The target is a tail fiber assembly protein from Enterobacterales, possibly a single domain of it: MEQYYYSTSKNLLFPGSLFSDYNDVGMWPDDAKPVSDEIYQEFGSTPAPAGKIMVTGDDGLPAWGDQPAPTQDELIANAESKKSSLLAAAAAAIAPLQDAVDLDIATDEETALQTAWKKYRVLLNRVDTSVAPDIEWPETPE

The starting design is a 63-residue minibinder: MEKRYRLREYVFRNGYSYHYEIEFYDEEKGEVVRKFRFRVNGDLSTAEEFLENLEKILKRKFQ

Predicted structure:
């Protein structure tokens, strides 16, 4: 079994097979310590549990901590992605309804639904994502 | 020859978990010279620095 090492300054597990390569150029972390196979299995070979990120524990070994809260820029980016997806969904819902209207074969229900989707799309385009996460999303038509 | 060796990197992401497979490939022999597998369950920026240094180290060894 390959020996793994943990560096608290880097918060990273290192395969021992890289020691000579990194040490030869002075880049192996000075604080790297060998860890048990059990530590490697939990923190190095297995994905982190949902909502968790590896951090340095109080004992100087890896531990699970909570993922950090999103930054304002990340919240804005998430809101922009949501707005884009909702606009695409609205366009997809409107297109066949528009075809039925254009061919003069739309039912009253199809015409009403198209009007609802178009109103939704107008409101959606007006959404200001820069105030994420405090955004009032328009209700989708049902 | 600088074109003889090529770094091939494969990264698979699941949330904050990144699985790396890194191959140092010899174009003349058609074979992998060194292969590394590891996972990062956290701050990717420190792992990226580690990987950049690994690439430089391996390129120096096979020039």
């Amino acid at each position: 079994m390959e020996q793994y090492y943990y560096s608290t300054s880097k918060n990273l597990l290192f395969p021992g097979s890289l020691f000579s390569d990194y040490n030869d150029v002075g880049m192996w972390p000075d604080d790297a310590k060998p860890v048990s196979d059990e530590i490697y299995q939990e923190f190095g070979s297995t994905p982190a549990p949902a909502g968790k990120i590896m951090v340095t524990g109080d004992d100087g070994l890896p531990a699970w901590g909570d993922q950090p809260a999103p930054t304002q820029d990340e919240l804005i980016a998430n809101a922009e992605s949501k707005k884009s997806s909702l606009l695409a969904a609205a366009a997809a819902a409107i297109a066949p309804l528009q075809d039925a209207v254009d061919l003069d074969i739309a039912t009253d229900e199809e015409t009403a639904l198209q009007t609802a989707w178009k109103k939704y799309r107008v409101l959606l385009n007006r959404v200001d994502t820069s105030v994420a996460p405090d955004i009032e999303w328009p209700e989708t038509p049902e | 020859m600088e074109k003889r060796y090529r770094l091939r990197e494969y990264v698979f992401r699941n949330g904050y978990s990144y699985h790396y497979e890194i191959e140092f490939y010899d174009e003349e022999k058609g074979e992998v010279v060194r292969k590394f597998r590891f996972r990062v369950n956290g701050d990717l920026s420190t792992a990226e620095e580690f990987l950049e240094n690994l690439e430089k180290i391996l390129k120096r060894k096979f020039q």

The site has two main parts. The binder's third strand lies along the target's F43 to A48, a stretch running from a helix into a loop, while the binder's helix covers the target's L12, F14, L18 and Y22. At the edge, the target's D21 forms salt bridges with the binder's R34 and K61. All structures and binding effects here are computed, and none has been measured. Each variant is made from the best design so far, the reference, and compared with it.

Changing T to E at position 46 together with L to A at position 54 scores below the starting design. Both positions are in the binder's helix, where T46 rests against the target's K10 and L54 against its Y22. The variant cannot be placed reliably on the target, so its contacts are unknown. Alanine may leave a gap beside Y22, but the two mutations cannot be separated here.

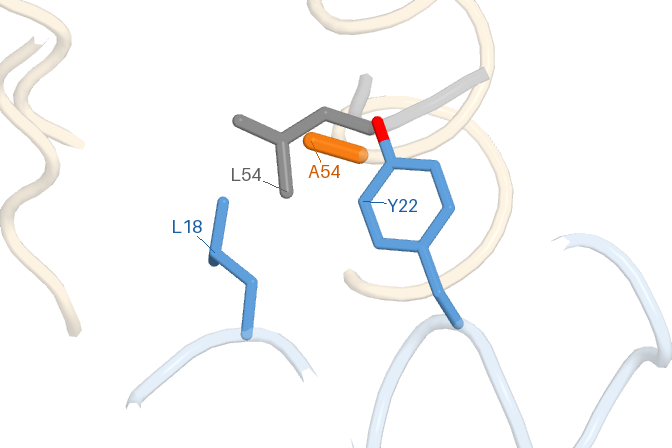
L to A at position 54, laid onto the earlier pose near the target's L18 and Y22, with the old side chain gray, the new one orange and target residues blue. The close-ups each come from a single predicted structure, whose polar contacts are dashed; some don't hold up in repeat predictions, and the text doesn't count them.

With N to Q at position 41, predicted binding is weaker. In the third strand, N41 hydrogen bonds to the backbone of the target's F43, T46 and A48 and fits against P47, A48 and W64. Glutamine offers the same amide one carbon farther out, and no dependable pose emerges. Backbone partners have little freedom to adjust, so the extra length probably spoils the geometry.

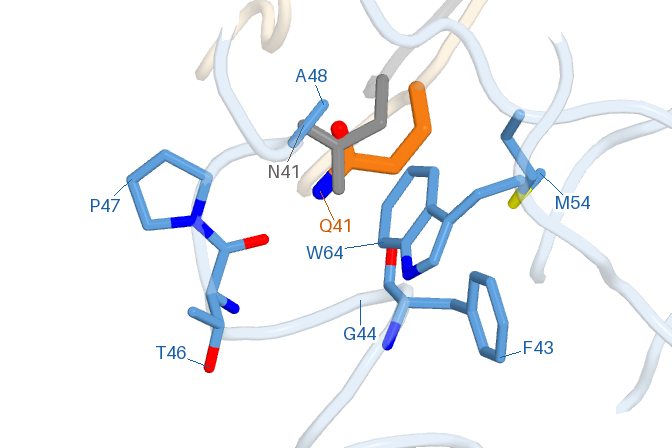
N to Q at position 41, laid onto the earlier pose among the target's F43, T46, P47, A48, M54 and W64.

D to Y at position 43 scores level with the reference and is not kept. The aspartate, in a binder loop, has no consistent partner, whereas tyrosine reaches the target's P68. Aromatic rings often sit well against proline, but this extra contact brings no evident gain.

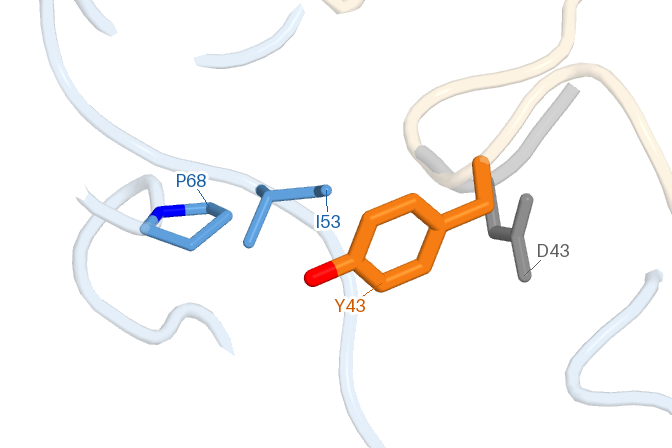
D to Y at position 43, with the target's I53 and P68.

The calculation disfavors T to D at position 46. Threonine lies against the target's K10, so an acid might seem a natural replacement, yet the binding mode becomes uncertain. Both variants with an acid here have fared this way, which suggests that a nearby lysine is not reason enough to add negative charge.

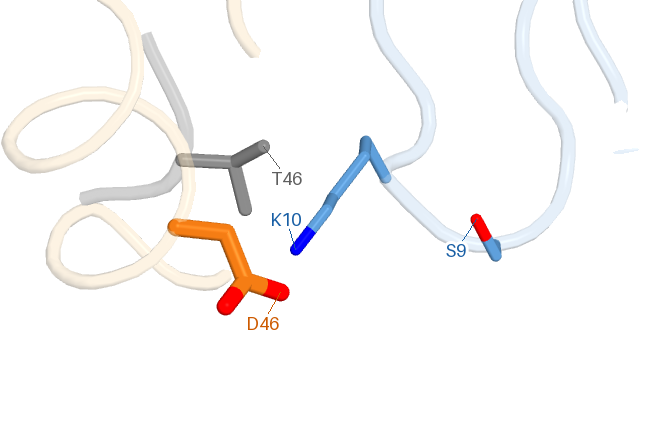
T to D at position 46, beside the target's S9 and K10.

F to I at position 36 leaves predicted binding about the same, and the reference stands. Both side chains reach from the third strand to the target's L18. In this pose, either hydrophobic group appears adequate for that modest contact.

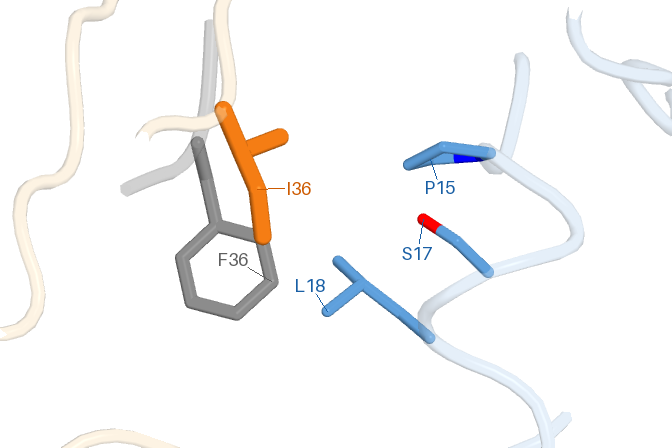
F to I at position 36, near the target's P15, S17 and L18.

R to N at position 39 scores above the starting design and becomes the reference. Arginine lies across the target's G44, T46 and P47. Asparagine still touches P47 and also hydrogen bonds to the backbone of F43, T46 and A48, the partners N41 has in the starting pose. A short amide, able to both donate and accept hydrogen bonds, seems well matched to this exposed backbone.

The pose shifts as well. The binder's F12 meets the target's P47, and its N14 bonds with P49 and Q67. Meanwhile the binder's S17 leaves P47, R34 loses its salt bridge to D21, and N41 gives up its bond to F43.

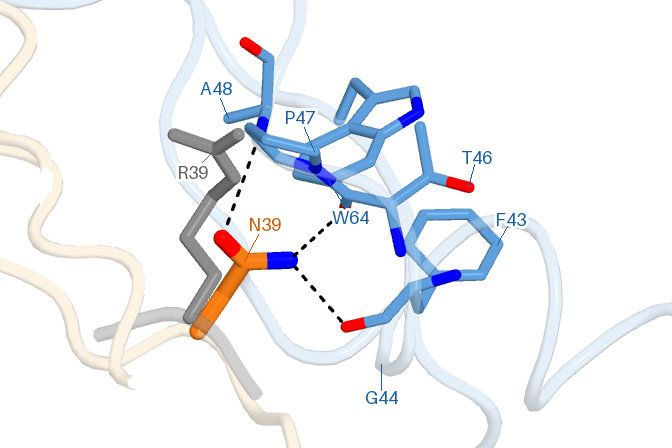
R to N at position 39, with the old binder laid onto the new pose by the target's F43, G44, T46, P47 and A48.

Combining H to Y at position 19 with E to R at position 55 makes predicted binding stronger, and both mutations carry forward. In the second strand, H19 bonds to the backbone of the target's G44 and touches T46 and P47. Tyrosine bonds to the backbone of S45 instead and covers S45 through P47. Helix position 55 has no lasting target contact with either residue. Tyrosine is the more obvious explanation, though the pair does not prove it.

Elsewhere, the binder's F38 gains the target's P15, and R60 forms a salt bridge with D24. The binder's F12 leaves P47, and R37 and F38 lose backbone bonds to the target's Y40 and G44.

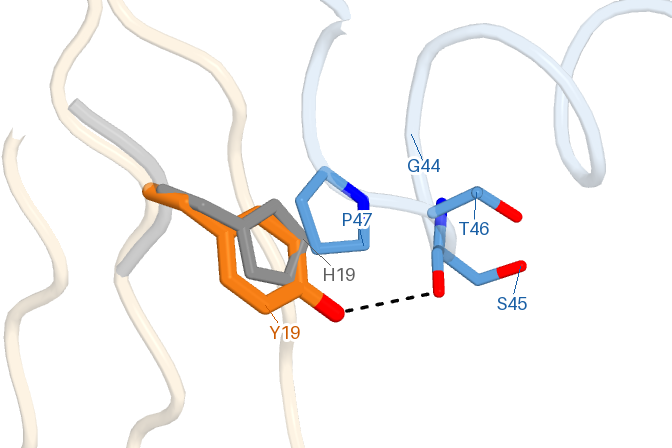
H to Y at position 19, along the target's G44, S45, T46 and P47.

The pair R to Y at position 37 and F to A at position 38 scores below the reference. Tyrosine keeps the arginine's contact with the target's S45, while alanine loses the phenylalanine's contact with P15 and only grazes G44. The binder's R60 salt bridge also goes, and gains at its Y16, V40 and N41 do not compensate. Removing the ring is a plausible cause, but either third-strand mutation could contribute.

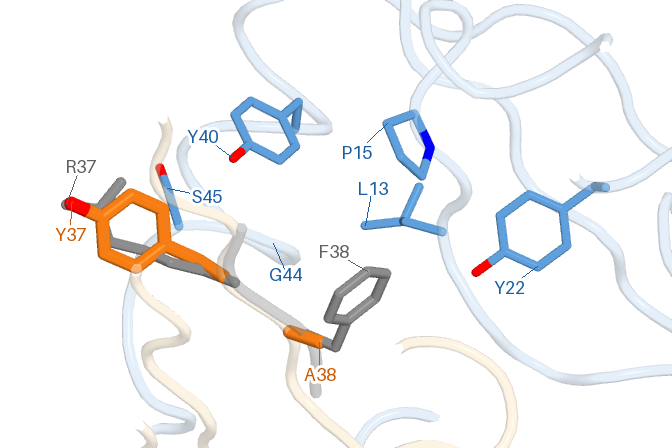
R to Y at position 37 and F to A at position 38, near the target's P15, Y40, G44 and S45.

N to D at position 14 is heavily disfavored by the calculation. This first-strand residue bonds through its backbone to the target's Q67, and the variant has no trustworthy pose. Aspartate could make the same backbone bond, so that contact does not explain the result. Its negative charge or the loss of the amide donor may be responsible.

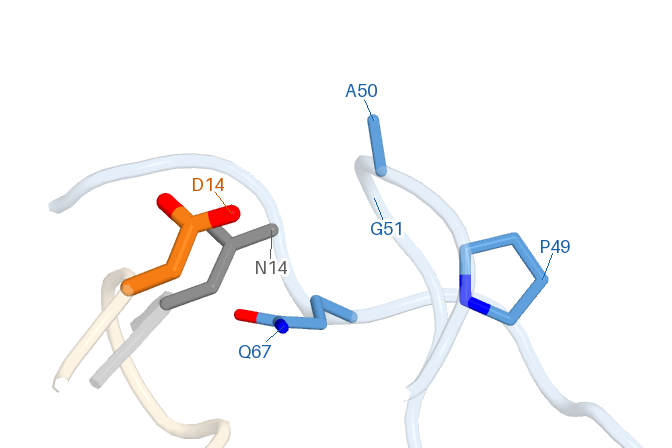
N to D at position 14, laid onto the earlier pose near the target's P49, A50, G51 and Q67.

Predicted binding is much weaker with Y to L at position 19. Leucine still touches the target's S45, T46 and P47, but cannot hydrogen bond to the S45 backbone. The binder's N39 also loses its contact with P47 and its bond to A48, while N14 and R37 find new backbone partners. Hydrophobic coverage alone seems insufficient, and the tyrosine may also help seat N39.

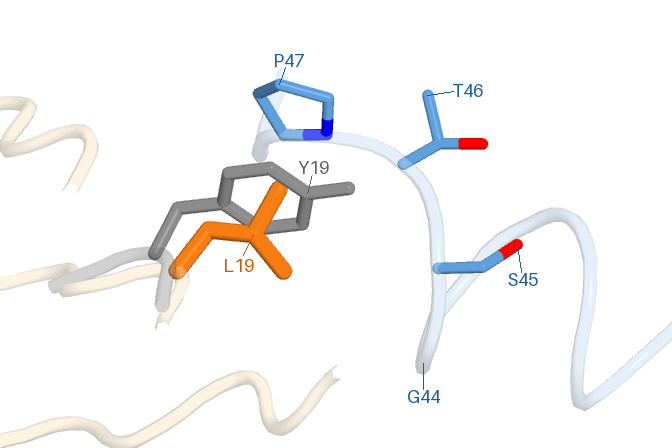
Y to L at position 19, against the target's G44, S45, T46 and P47.

R to K at position 60 scores below the reference. From the binder's helix, arginine pairs with the target's D24 and touches V25. Lysine keeps the charge but holds neither contact, perhaps because it is shorter and lacks the broad guanidinium group. The binder's L58 and K61 also lose packing against the target's L18 and D21, although a few contacts appear elsewhere.

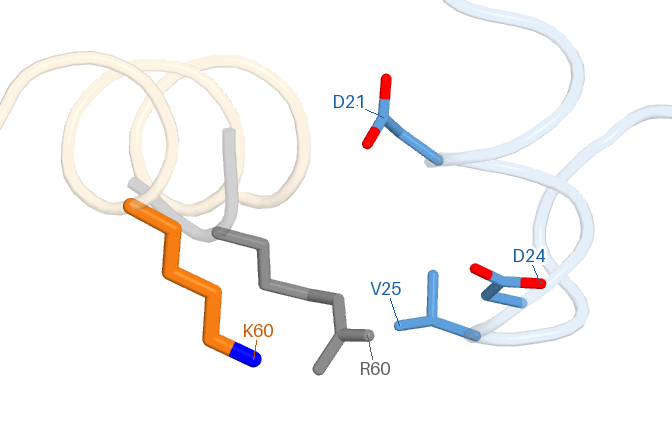
R to K at position 60, near the target's D21, D24 and V25.

Making Y to F at position 19 along with V to T at position 40 gives weaker predicted binding. Phenylalanine covers the target's S45 through P47 but lacks the hydroxyl that bonds to S45. Valine only brushes the target's L12, and threonine brushes L12 and I53. Among other changes, the binder's E49 gains a salt bridge to K10, while N41 loses its bond to the M54 backbone. The result fits a useful role for the tyrosine hydroxyl, although the threonine may share the blame.

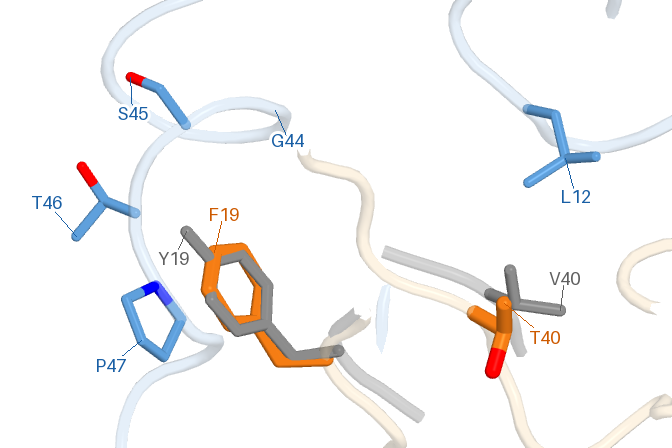
Y to F at position 19 and V to T at position 40, with the target's L12 and G44 to P47.

The calculation favors R to F at position 34, making this variant the reference. In the third strand, arginine forms a salt bridge with the target's E2 and a hydrogen bond with S17. Phenylalanine trades these for packing against P15 and L18. The binder's F36 leaves L18 and gains the target's Y4, L13 and F14, so the two rings together cover a broad nonpolar patch.

That burial is probably worth more than the exposed polar contacts it replaces. The gain comes even though the binder's F38 leaves P15 and R60 loses D24, so that salt bridge is evidently not essential.

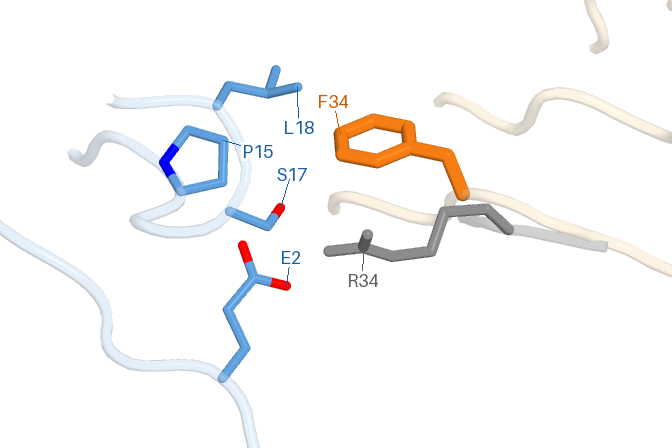
R to F at position 34, among the target's E2, P15, S17 and L18.

A variant with F to I at position 36 and L to V at position 54 scores far below the reference. F36 now contacts the target's Y4, L13, F14, P15 and Y40, of which isoleucine keeps only P15. Position 54 makes only glancing contacts, with the target's L18 and Y22 as leucine and with Y22 as valine.

The lost aromatic packing is the likelier cause, though valine is a poorer helix former and may contribute. The same isoleucine is neutral in the starting design, where F36 touches only L18, so tolerance of a mutation may change with the pose.

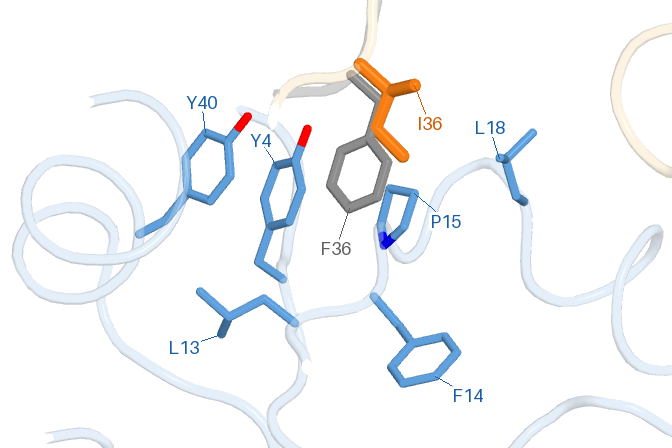
F to I at position 36, with the target's Y4, L13, F14, P15, L18 and Y40.

On its own, F to A at position 38 is disfavored. In the current reference, this residue makes a backbone-to-backbone hydrogen bond with the target's G44, and alanine preserves it. The contacts therefore do not account for the drop. The ring may support the binder's own fold.

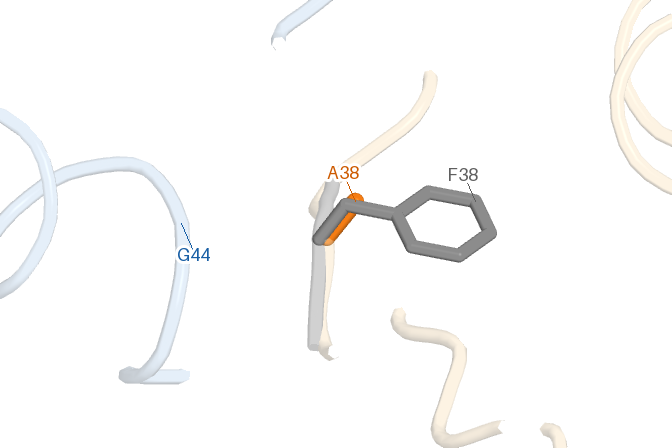
F to A at position 38, beside the target's G44.

Predicted binding weakens with G to E at position 15. This loop glycine sits lightly against the target's Q67, whereas glutamate just reaches N78. The binder's flanking N14 and Y16 both lose their backbone bonds to Q67. Glycine may allow a turn shape, or a close approach, that glutamate cannot.

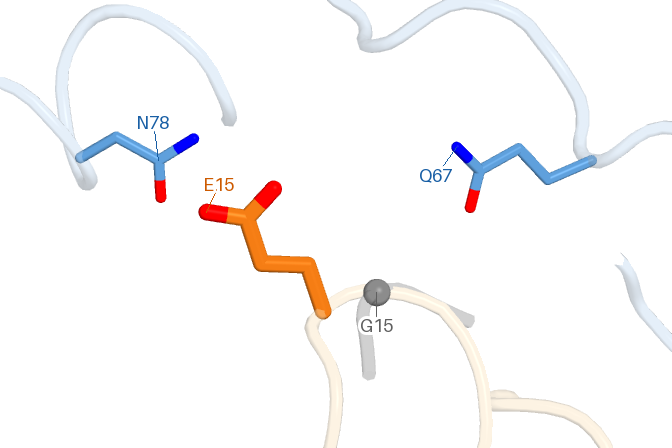
G to E at position 15, near the target's Q67 and N78.

F to Y at position 50 scores about even with the reference and is not retained. Both rings reach from the binder's helix to the target's L12 and F14, and tyrosine adds a hydrogen bond to the L13 backbone. That bond may only repay the cost of taking the hydroxyl out of water.

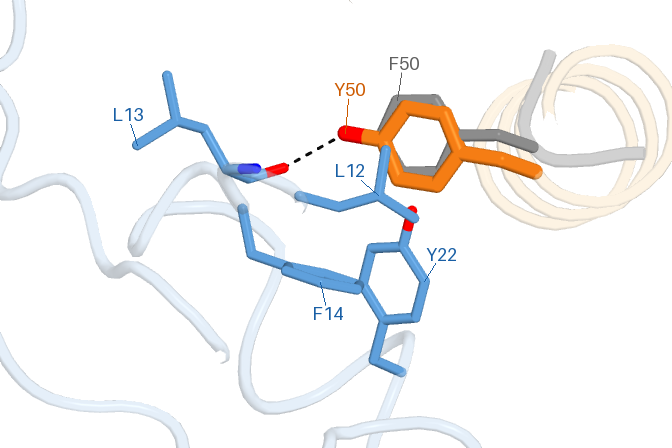
F to Y at position 50, with the target's L12, L13, F14 and Y22.

The best design carries R to N at position 39, H to Y at position 19, E to R at position 55 and R to F at position 34. It scores far above the start, and its interface is predicted with confidence: MEKRYRLREYVFRNGYSYYYEIEFYDEEKGEVVFKFRFNVNGDLSTAEEFLENLRKILKRKFQ

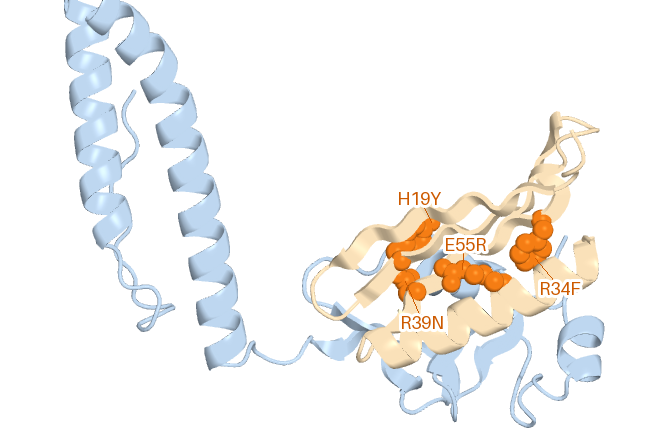
The final complex, with the target pale blue, the binder pale orange and side chains that differ from the start as orange spheres.

For this target, the predictions favor a binder that meets the backbone of F43 to A48 with well-placed polar groups: asparagine at binder position 39 and tyrosine, with both ring and hydroxyl, at 19. Asparagine is also preferred at binder position 41, which in the final design bonds to the target's N11 and M54. Beside the target's Q67, they favor keeping the binder's N14 and G15.

The nonpolar surface is best matched by aromatic side chains, with binder F34 on the target's P15 and L18, F36 among Y4, L13, F14, P15 and Y40, and either F or Y at 50 over L12 and F14. The binder's I57, L58 and K61 complete the contact around the target's L18, D21 and Y22. The calculations argue against acids at binder positions 14, 15 and 46, a longer amide at 41, lysine in place of R60, and smaller side chains at 19, 38 and probably 36 once that ring is well packed.